Nanobody substitutions against a bacterial glutaredoxin family protein

The target was a bacterial protein of the glutaredoxin family, possibly a single domain of it. The site took in a short stretch of strand, nearby loops and parts of two helices.

Target sequence: MTSILKPKVYMKSTCPFCFKFLLFLSEAGLLEQFEIISADGNDDAEMDKYREFLQEETGQAASFPTVEIAPGEYLADSDVLIDYFAAKHEIDKTSLQTLAYYLQGPFKAQISLFKENRALKEQLGS

The starting binder was a 113-residue nanobody (VHH): QVQLVESGGGLVQPGRSLRLSCAASGYTTSIHYAAWYRQAPGKQRELVASIFGGETPIYADSVKGRFTISRDNGKNTVYLQMNSLKPEDTAVYYCNVNGLKYWGQGTQVTVSS

Predicted starting complex, target first:
């Protein structure tokens, strides 16, 4: 059994779901318990390396964020991760006001703009 | 292609029991995380129960003592035993394994007199 002292978080720097999880960890006071491995989302070669690595380790298409919680045991999805660690560390998620602000404001706005941009591009390509 | 198929839901009276199953196919790695979520109409999806490795299972406060999550990795199957069902348990129930982004269609549980 491989000894891992800190769970490793694999992140994509440009991903709002990764920032959602990072903000949760920081506001909950858990950030220093993790090793953060952040790939530069603007660097295709770096992203390809991390996608290949995670696909080999998990047997599935890469997803960000993903946490290696124990040796060879990976857990993905920002909401699943928040639920898991909040329960494990007895964090009241409703007390996390900065995370709530982000999710109801900047995160929601960013997702909406992305969807609008994609729809406009499809309209122009038709 | 990973597929998750939930089953075992139905219409039952308050106080009765149901057992949900989730079959995972196309999955080639071990299931070390399993969870049941539920979503009632007009509400956000919420965690009902989860289990990771050898850790004690986690339950939402609203279901503690009534629901039991289990898994059988030999069959790639996750279960949720639901006892003493209440009307507020009415929802579509979804399973998740390893935090994968693939969700099934869910199984409807309706608790009504």
């Amino acid at each position: 059994m491989t000894s891992i002292l800190k769970p490793k978080v694999y992140m994509k720097s440009t991903c709002p779901f990764c920032f959602k999880f990072l903000l949760f960890l920081s506001e909950a006071g858990l950030l220093e318990q993790f090793e953060i491995i952040s790939a530069d989302g603007n660097d295709d070669a770096e992203m390809d390396k991390y996608r290949e690595f995670l696909q080999e380790e998990t047997g599935q298409a890469a997803s960000f964020p993903t946490v290696e919680i124990a040796p060879g045991e990976y857990l993905a999805d920002s909401d699943v991760l928040i639920d898991y660690f909040a329960a494990k560390h007895e964090i009241d998620k409703t007390s996390l006001q900065t995370l709530a602000y982000y999710l109801q404001g900047p995160f929601k706005a960013q997702i909406s703009l992305f969807k609008e941009n994609r729809a406009l591009k499809e309209q122009l390509g038709s | 292609q990973v597929q998750l198929v939930e089953s075992g839901g139905g219409l039952v009276q308050p106080g009765r029991s149901l057992r949900l199953s989730c079959a995972a196919s196309g999955y080639t790695t071990s299931i070390h995380y399993a969870a049941w979520y539920r979503q009632a109409p007009g509400k956000q999806r919420e965690l009902v129960a989860s289990i990771f490795g050898g850790e004690t299972p986690i339950y939402a406060d609203s279901v503690k003592g009534r629901f039991t999550i289990s898994r059988d990795n030999g069959k790639n199957t996750v279960y949720l035993q639901m006892n003493s069902l209440k009307p507020e348990d009415t929802a579509v129930y979804y399973c998740n394994v390893n935090g994968l982004k693939y969700w099934g269609q869910g199984t409807q549980v309706t608790v009504s007199s």

Numbering is sequential along each chain and follows no antibody scheme. The structures were modeled, and every verdict on binding is a prediction from those models, with nothing measured.

In the starting model, CDR1 met the target's T58, Q60, the E73 to L75 strand and V80. CDR2 reached target I69, Y84, A87 and K88, CDR3 met Q60 and A76, and the framework lay against V80 and D83. Each variant was compared with the template, meaning the best design so far, which at first was the starting nanobody.

Y33V/N98Y/G99Y ranked far worse. In the template, binder Y33 in CDR1 packed against target L75 and V80. In CDR3, N98 made a backbone-to-backbone hydrogen bond with target A76, and G99 lay lightly against L75, A76, D77 and V80. The variant could not be placed reliably on the target. Lost packing at 33 and crowding in CDR3 were both plausible causes.

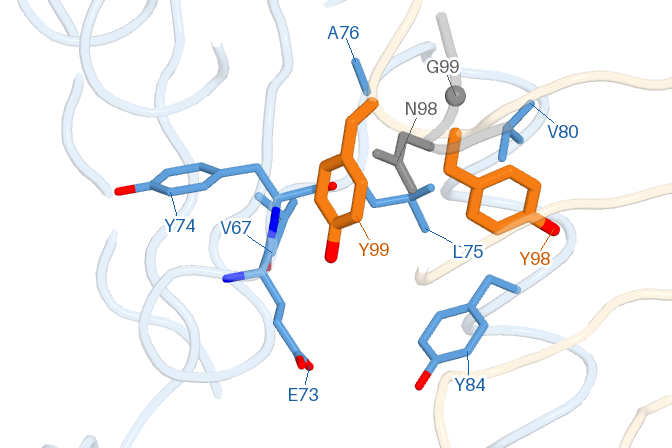
N98Y and G99Y laid onto the template's pose near target L75, A76 and V80, with old side chains in gray, new ones in orange and target residues in blue. In every panel, a dashed line is a polar contact in that particular model; some don't hold up in repeat predictions, and the text doesn't count them.

T29A/N98L/G99L was a far poorer predicted binder, with no dependable binding mode. Binder T29 in CDR1 had packed on target T58 and hydrogen bonded to its backbone, and alanine has no hydroxyl to offer. The leucines also put branched, nonpolar groups where CDR3 ran close to the target, so the blame could not be assigned.

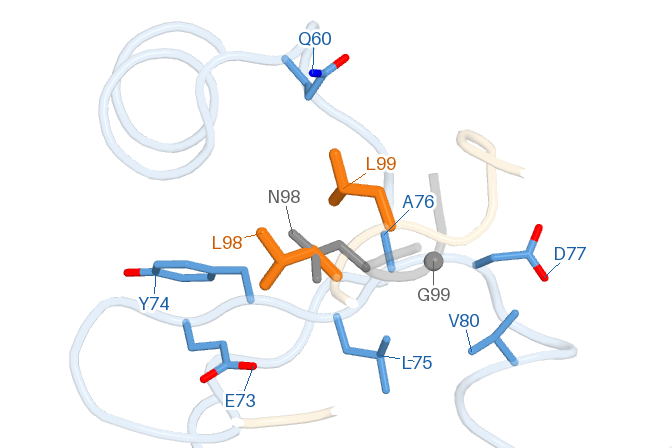
N98L and G99L with target L75, A76, D77 and V80.

For Y33F/E55R/N98S, predicted affinity was much lower. Binder E55 in CDR2 had formed a hydrogen bond with target Y84 and a salt bridge with K88, so arginine would have set one positive charge against another. Position 33 kept its ring and 98 stayed small and polar, yet the model did not settle on a pose.

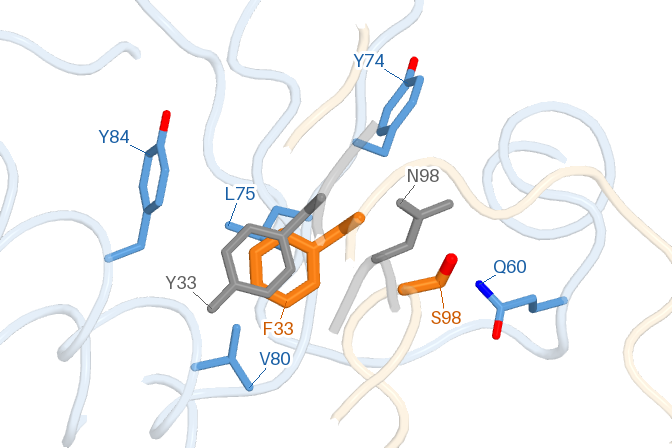
Y33F and N98S with target Y74, L75, V80 and Y84.

The predicted effect of Y27F/E55T/I58Y was negative. Binder Y27 in CDR1 had rested on target Q60, whereas F27 held no consistent contact. T55, shorter and uncharged, gave up the bonds to target Y84 and K88. In CDR2, Y58 packed on target A87 as the isoleucine had, and binder Y33 gained packing on Y84. The losses apparently outweighed that gain.

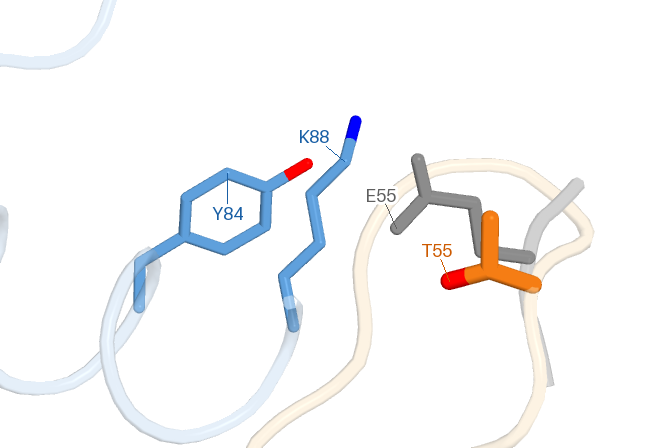
E55T with target Y84 and K88.

I31L was computed to be strongly unfavorable. Binder I31 in CDR1 had no persistent contact with the target, yet swapping it for its isomer left the complex without a reliable pose. The contacts did not explain this. One possibility is that the beta-branched isoleucine helped shape the loop carrying H32 and Y33.

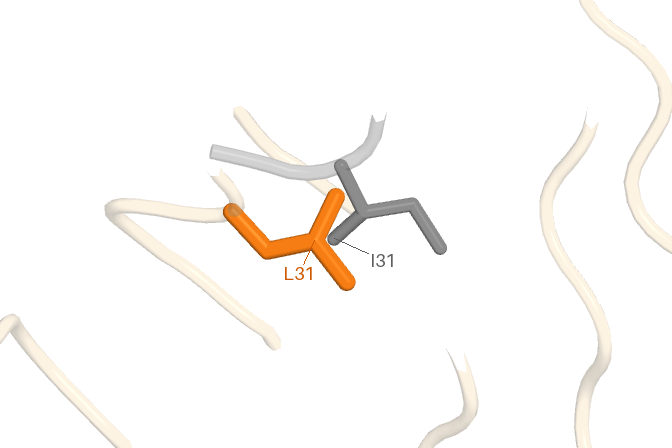
I31L, with no target residue near enough to be drawn.

E55R/G99Y/Y102E ranked far below the template and gave no trustworthy complex. It again reversed the charge facing target K88 and put a ring at binder position 99. It also replaced Y102 in CDR3, which had only grazed target Q60, with an acid. Any of these could have contributed.

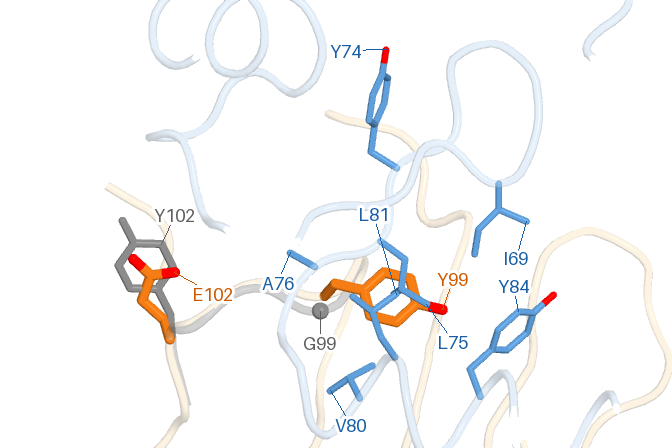
G99Y and Y102E laid onto the template's pose, with target L75, A76, V80 and Y84.

L100S was a better predicted binder and became the new template. Binder L100 in CDR3 had packed against target Q60, and serine formed a hydrogen bond with that residue instead. Glutamine ends in an amide that can both donate and accept hydrogen bonds, so a small hydroxyl probably suited it better than a hydrocarbon did.

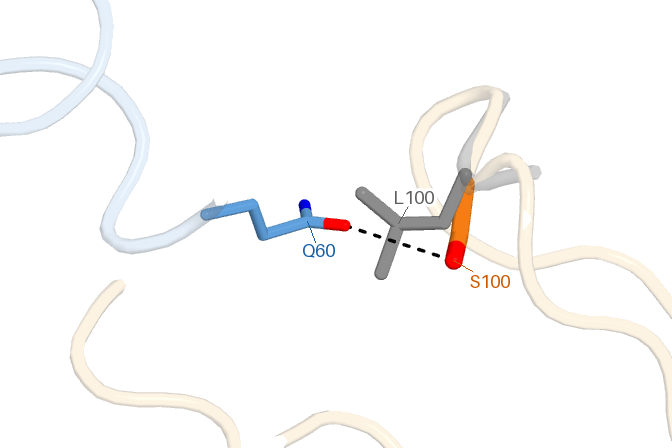
L100S with target Q60.

F52H/G99S/K101L ranked worse than this template. Binder F52 in CDR2 had packed on target I69, E73 and Y84, while H52 packed on I69 and Y84 and hydrogen bonded to E73 and Y84. S99 packed on target L75 and A76 and bonded to the A76 backbone. In CDR3, K101 had lacked a regular partner, but L101 packed on target Q60, and both S99 and L101 bonded to Q60 through their backbones.

Against those gains, binder V2 lost its packing on Q60, and binder T29 lost both its packing and its hydrogen bond at target T58. The nanobody may have shifted, giving up useful CDR1 contacts to make the new ones.

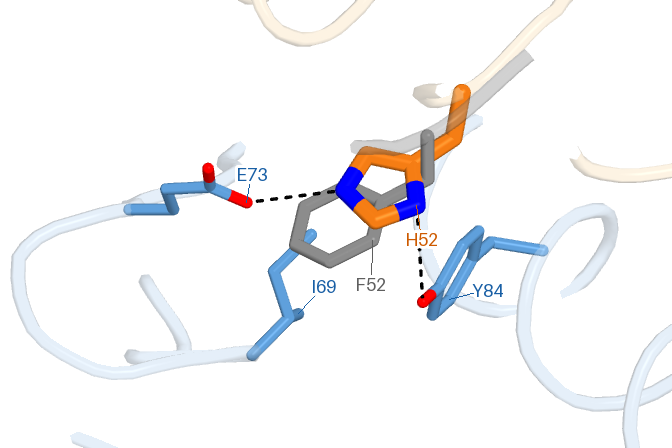
F52H with target I69, E73 and Y84.

With T29G/H32K/K101N, predicted affinity fell steeply and no pose was convincing. Glycine removed the side chain that had engaged target T58. Binder H32 in CDR1 had packed on target E73 and Y74 and hydrogen bonded to the Y74 backbone. Lysine might seem a good partner for E73, but its flexible chain may have been a poor substitute for a ring lying along the strand.

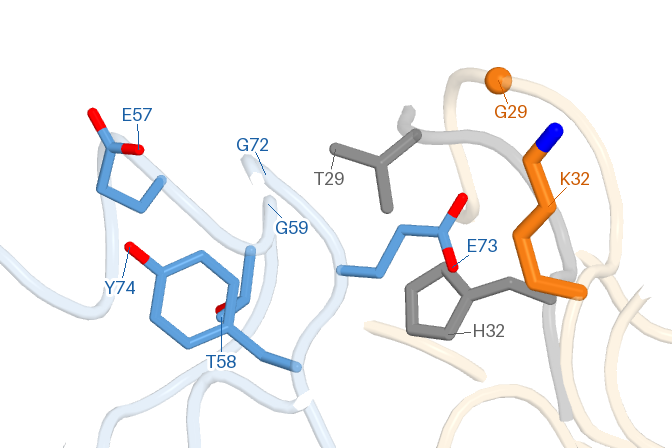
H32K and T29G with target T58, G59, E73 and Y74.

T28V/N98W/G99E had a strongly negative predicted effect, and the model could not position it with confidence. Binder T28 in CDR1 had only brushed target G59. The likelier trouble lay in CDR3, where tryptophan added much bulk at 98 and glutamate brought a negative charge near target D77.

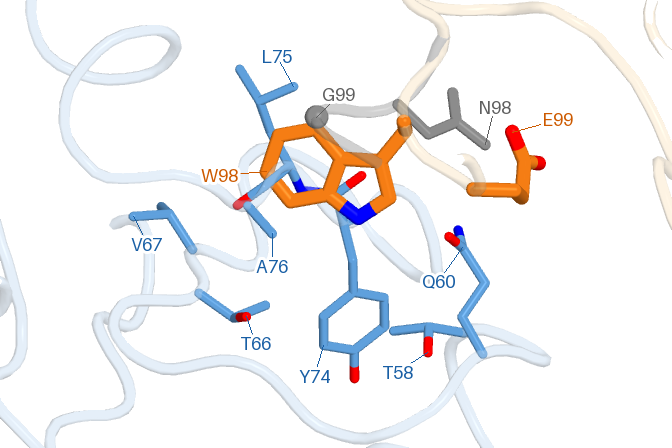
N98W and G99E laid onto the template's pose, with target Q60, Y74, L75 and A76.

K101N ranked about level with the template and was not kept. The lysine had made no lasting contact, and asparagine only skimmed target S63 and D77, which fitted the neutral result. This also suggested that the CDR1 substitutions had been the problem in T29G/H32K/K101N.

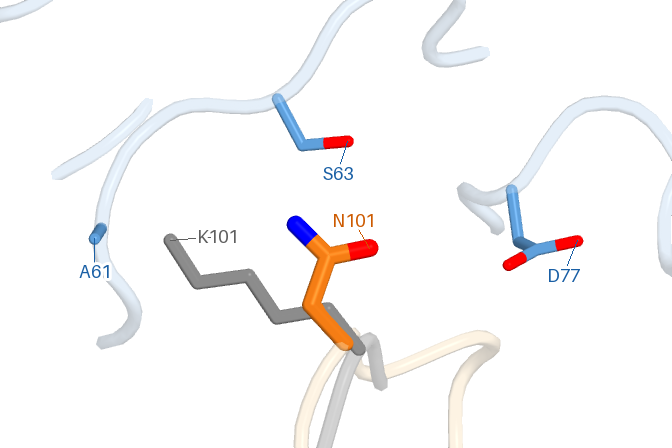
K101N with target A61, S63 and D77.

I31L/I58N/N98H was computed to be highly unfavorable, with no credible pose. Asparagine put a polar group where binder I58 had packed on target A87, and histidine put a ring at 98. Since I31L alone had been enough to unsettle the starting design, little could be learned about the other two.

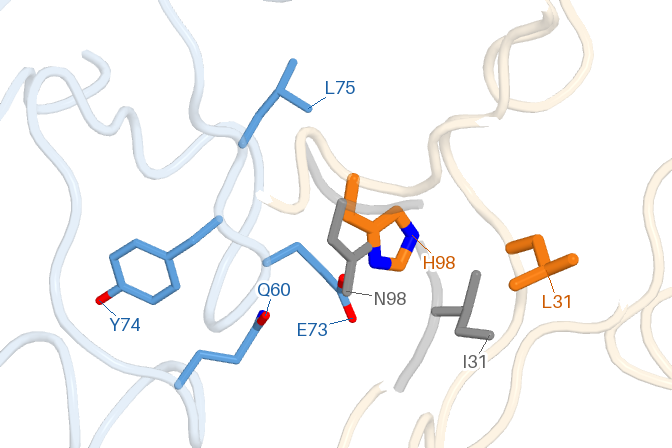
N98H and I31L with target Q60, E73, Y74 and L75.

G99R ranked far worse, and its placement on the target was uncertain. This isolated binder position 99, where glycine sat close to target L75, A76, D77 and V80. The nearby acid did not rescue arginine, probably because there was too little room. That reading fitted the other variants here, since only small serine had kept a pose, and even that variant ranked worse.

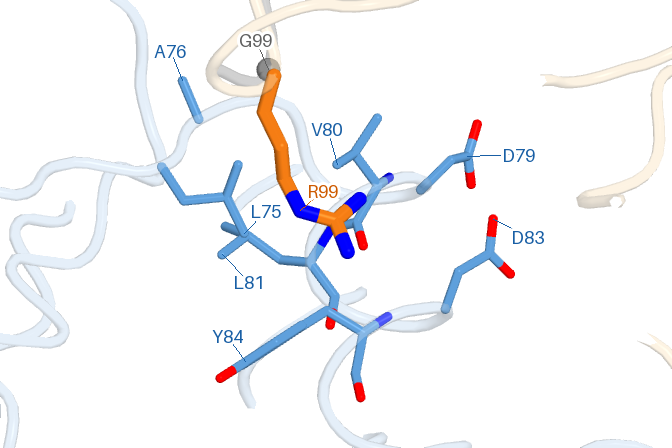
G99R laid onto the template's pose, with target L75, A76, D79, V80 and D83.

Y27T/Y33M/G99Y was a much poorer predicted binder and also lacked a reliable pose. In this template, binder Y27 only grazed target Q60, while Y33 packed on L75, V80 and Y84. Methionine may have covered that patch less well than a ring, but the bulky residue at 99 could have accounted for the result by itself.

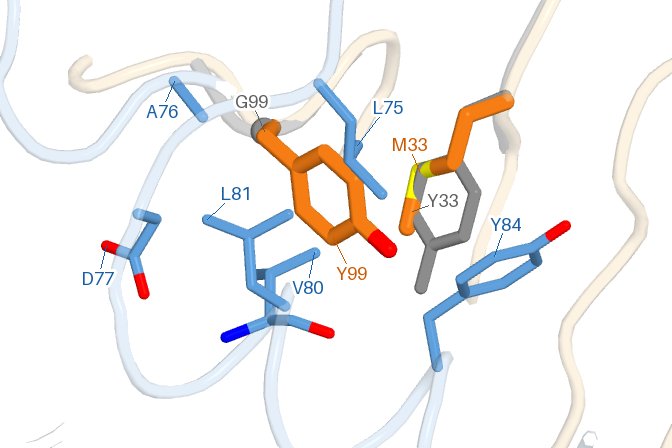
G99Y and Y33M laid onto the template's pose, with target L75, A76, V80 and Y84.

For N98A, predicted affinity was far lower, and no well-defined complex emerged. Binder N98 had bonded to target A76 through its backbone, which alanine also has, so the contact alone did not explain the loss. The asparagine side chain may have held CDR3 in the shape needed for that bond. This would fit the loss of a pose in every variant that changed 98, whether to a larger or a smaller residue.

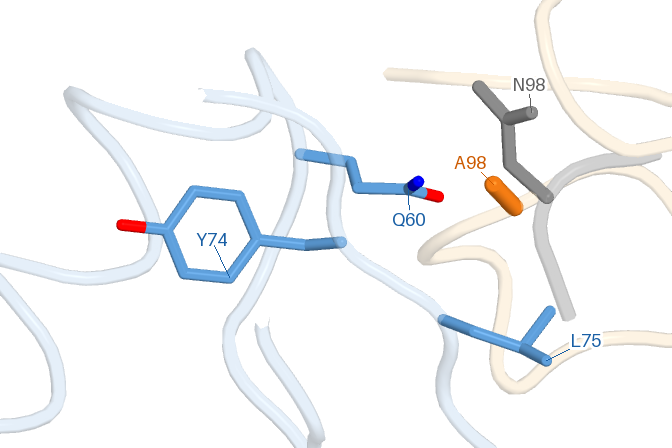
N98A with target Q60, Y74 and L75.

The predicted effect of F52Y/I58V/K101L was positive, and it became the template. Binder Y52 kept the packing on target I69 and Y84 and made a hydrogen bond to E73, where phenylalanine had only packed. V58 still rested on target A87. L101 packed on target S63 and D77, where lysine had found no partner. Framework W103 gained a hydrogen bond to D77 and packing on V80, while binder E55 lost its bond to Y84.

No substitution could be credited alone. K101L had also been part of a lower-ranked variant, where it faced Q60 instead, so its contribution probably depended on its neighbors.

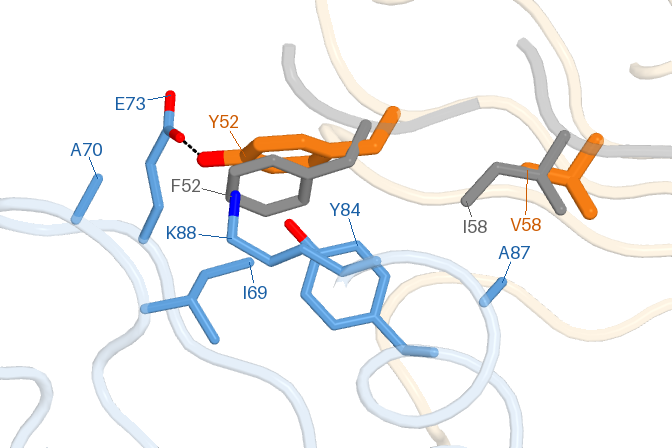
F52Y and I58V with target I69, E73, Y84 and A87.

G26L/Y52W/L101F ranked far worse. Binder G26 in CDR1 had lightly touched target G59, and leucine made no stable contact. W52 packed on target I69, L75 and Y84 but lacked the hydrogen bond to E73. F101 kept the packing on target S63 and lost that on D77. The larger side chains seemed to fit less well at the two acids, though their effects could not be separated.

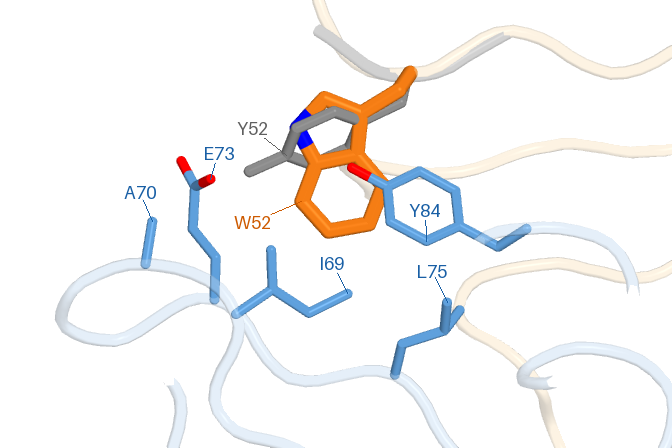
Y52W with target I69, E73, L75 and Y84.

The best design overall was therefore F52Y/I58V/L100S/K101L. It ranked far better than the starting nanobody, and its interface was predicted with confidence.

Final sequence: QVQLVESGGGLVQPGRSLRLSCAASGYTTSIHYAAWYRQAPGKQRELVASIYGGETPVYADSVKGRFTISRDNGKNTVYLQMNSLKPEDTAVYYCNVNGSLYWGQGTQVTVSS

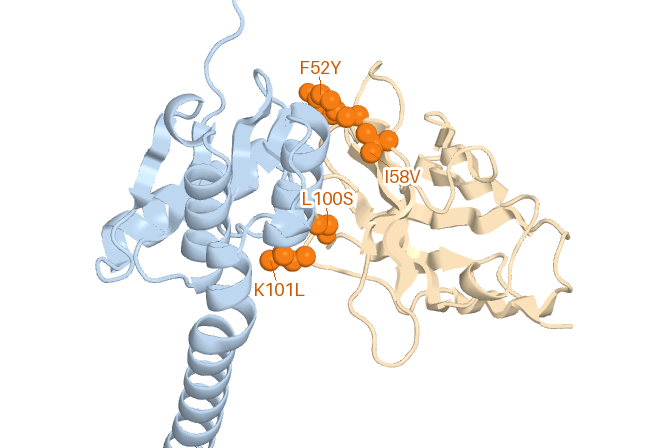
The final complex, with the target in pale blue, the binder in pale orange and the side chains that differ from the start as orange spheres.

Taken together, the predictions favored aromatic cover over the target's I69, L75, V80 and Y84, supplied by binder Y33 and Y52, with the Y52 hydroxyl reaching E73. Binder T29 and H32 hydrogen bonded to the target backbone at T58 and Y74. The framework mattered to the modeled interface too, with V2 on Q60, Y37 and L47 on D83, and Y37 and W103 on V80. Y37 and W103 also hydrogen bonded to D83 and D77, respectively. A modest nonpolar residue at binder 58 suited target A87.

In CDR3, the predictions favored keeping N98 and G99, whose backbones paired with target A76 and D77 in the final model. They preferred serine to leucine at 100, although its bond to Q60 was not among the final model's steady contacts, and the best design had leucine at 101 against S63 and D77. The clearest things to avoid, each tested alone, were arginine at 99, alanine at 98 and leucine at 31. On weaker evidence from combined substitutions, the predictions also argued against other bulky residues at 98 or 99, arginine at 55, larger rings at 52 and 101, and giving up the side chains of T29, H32 or Y33.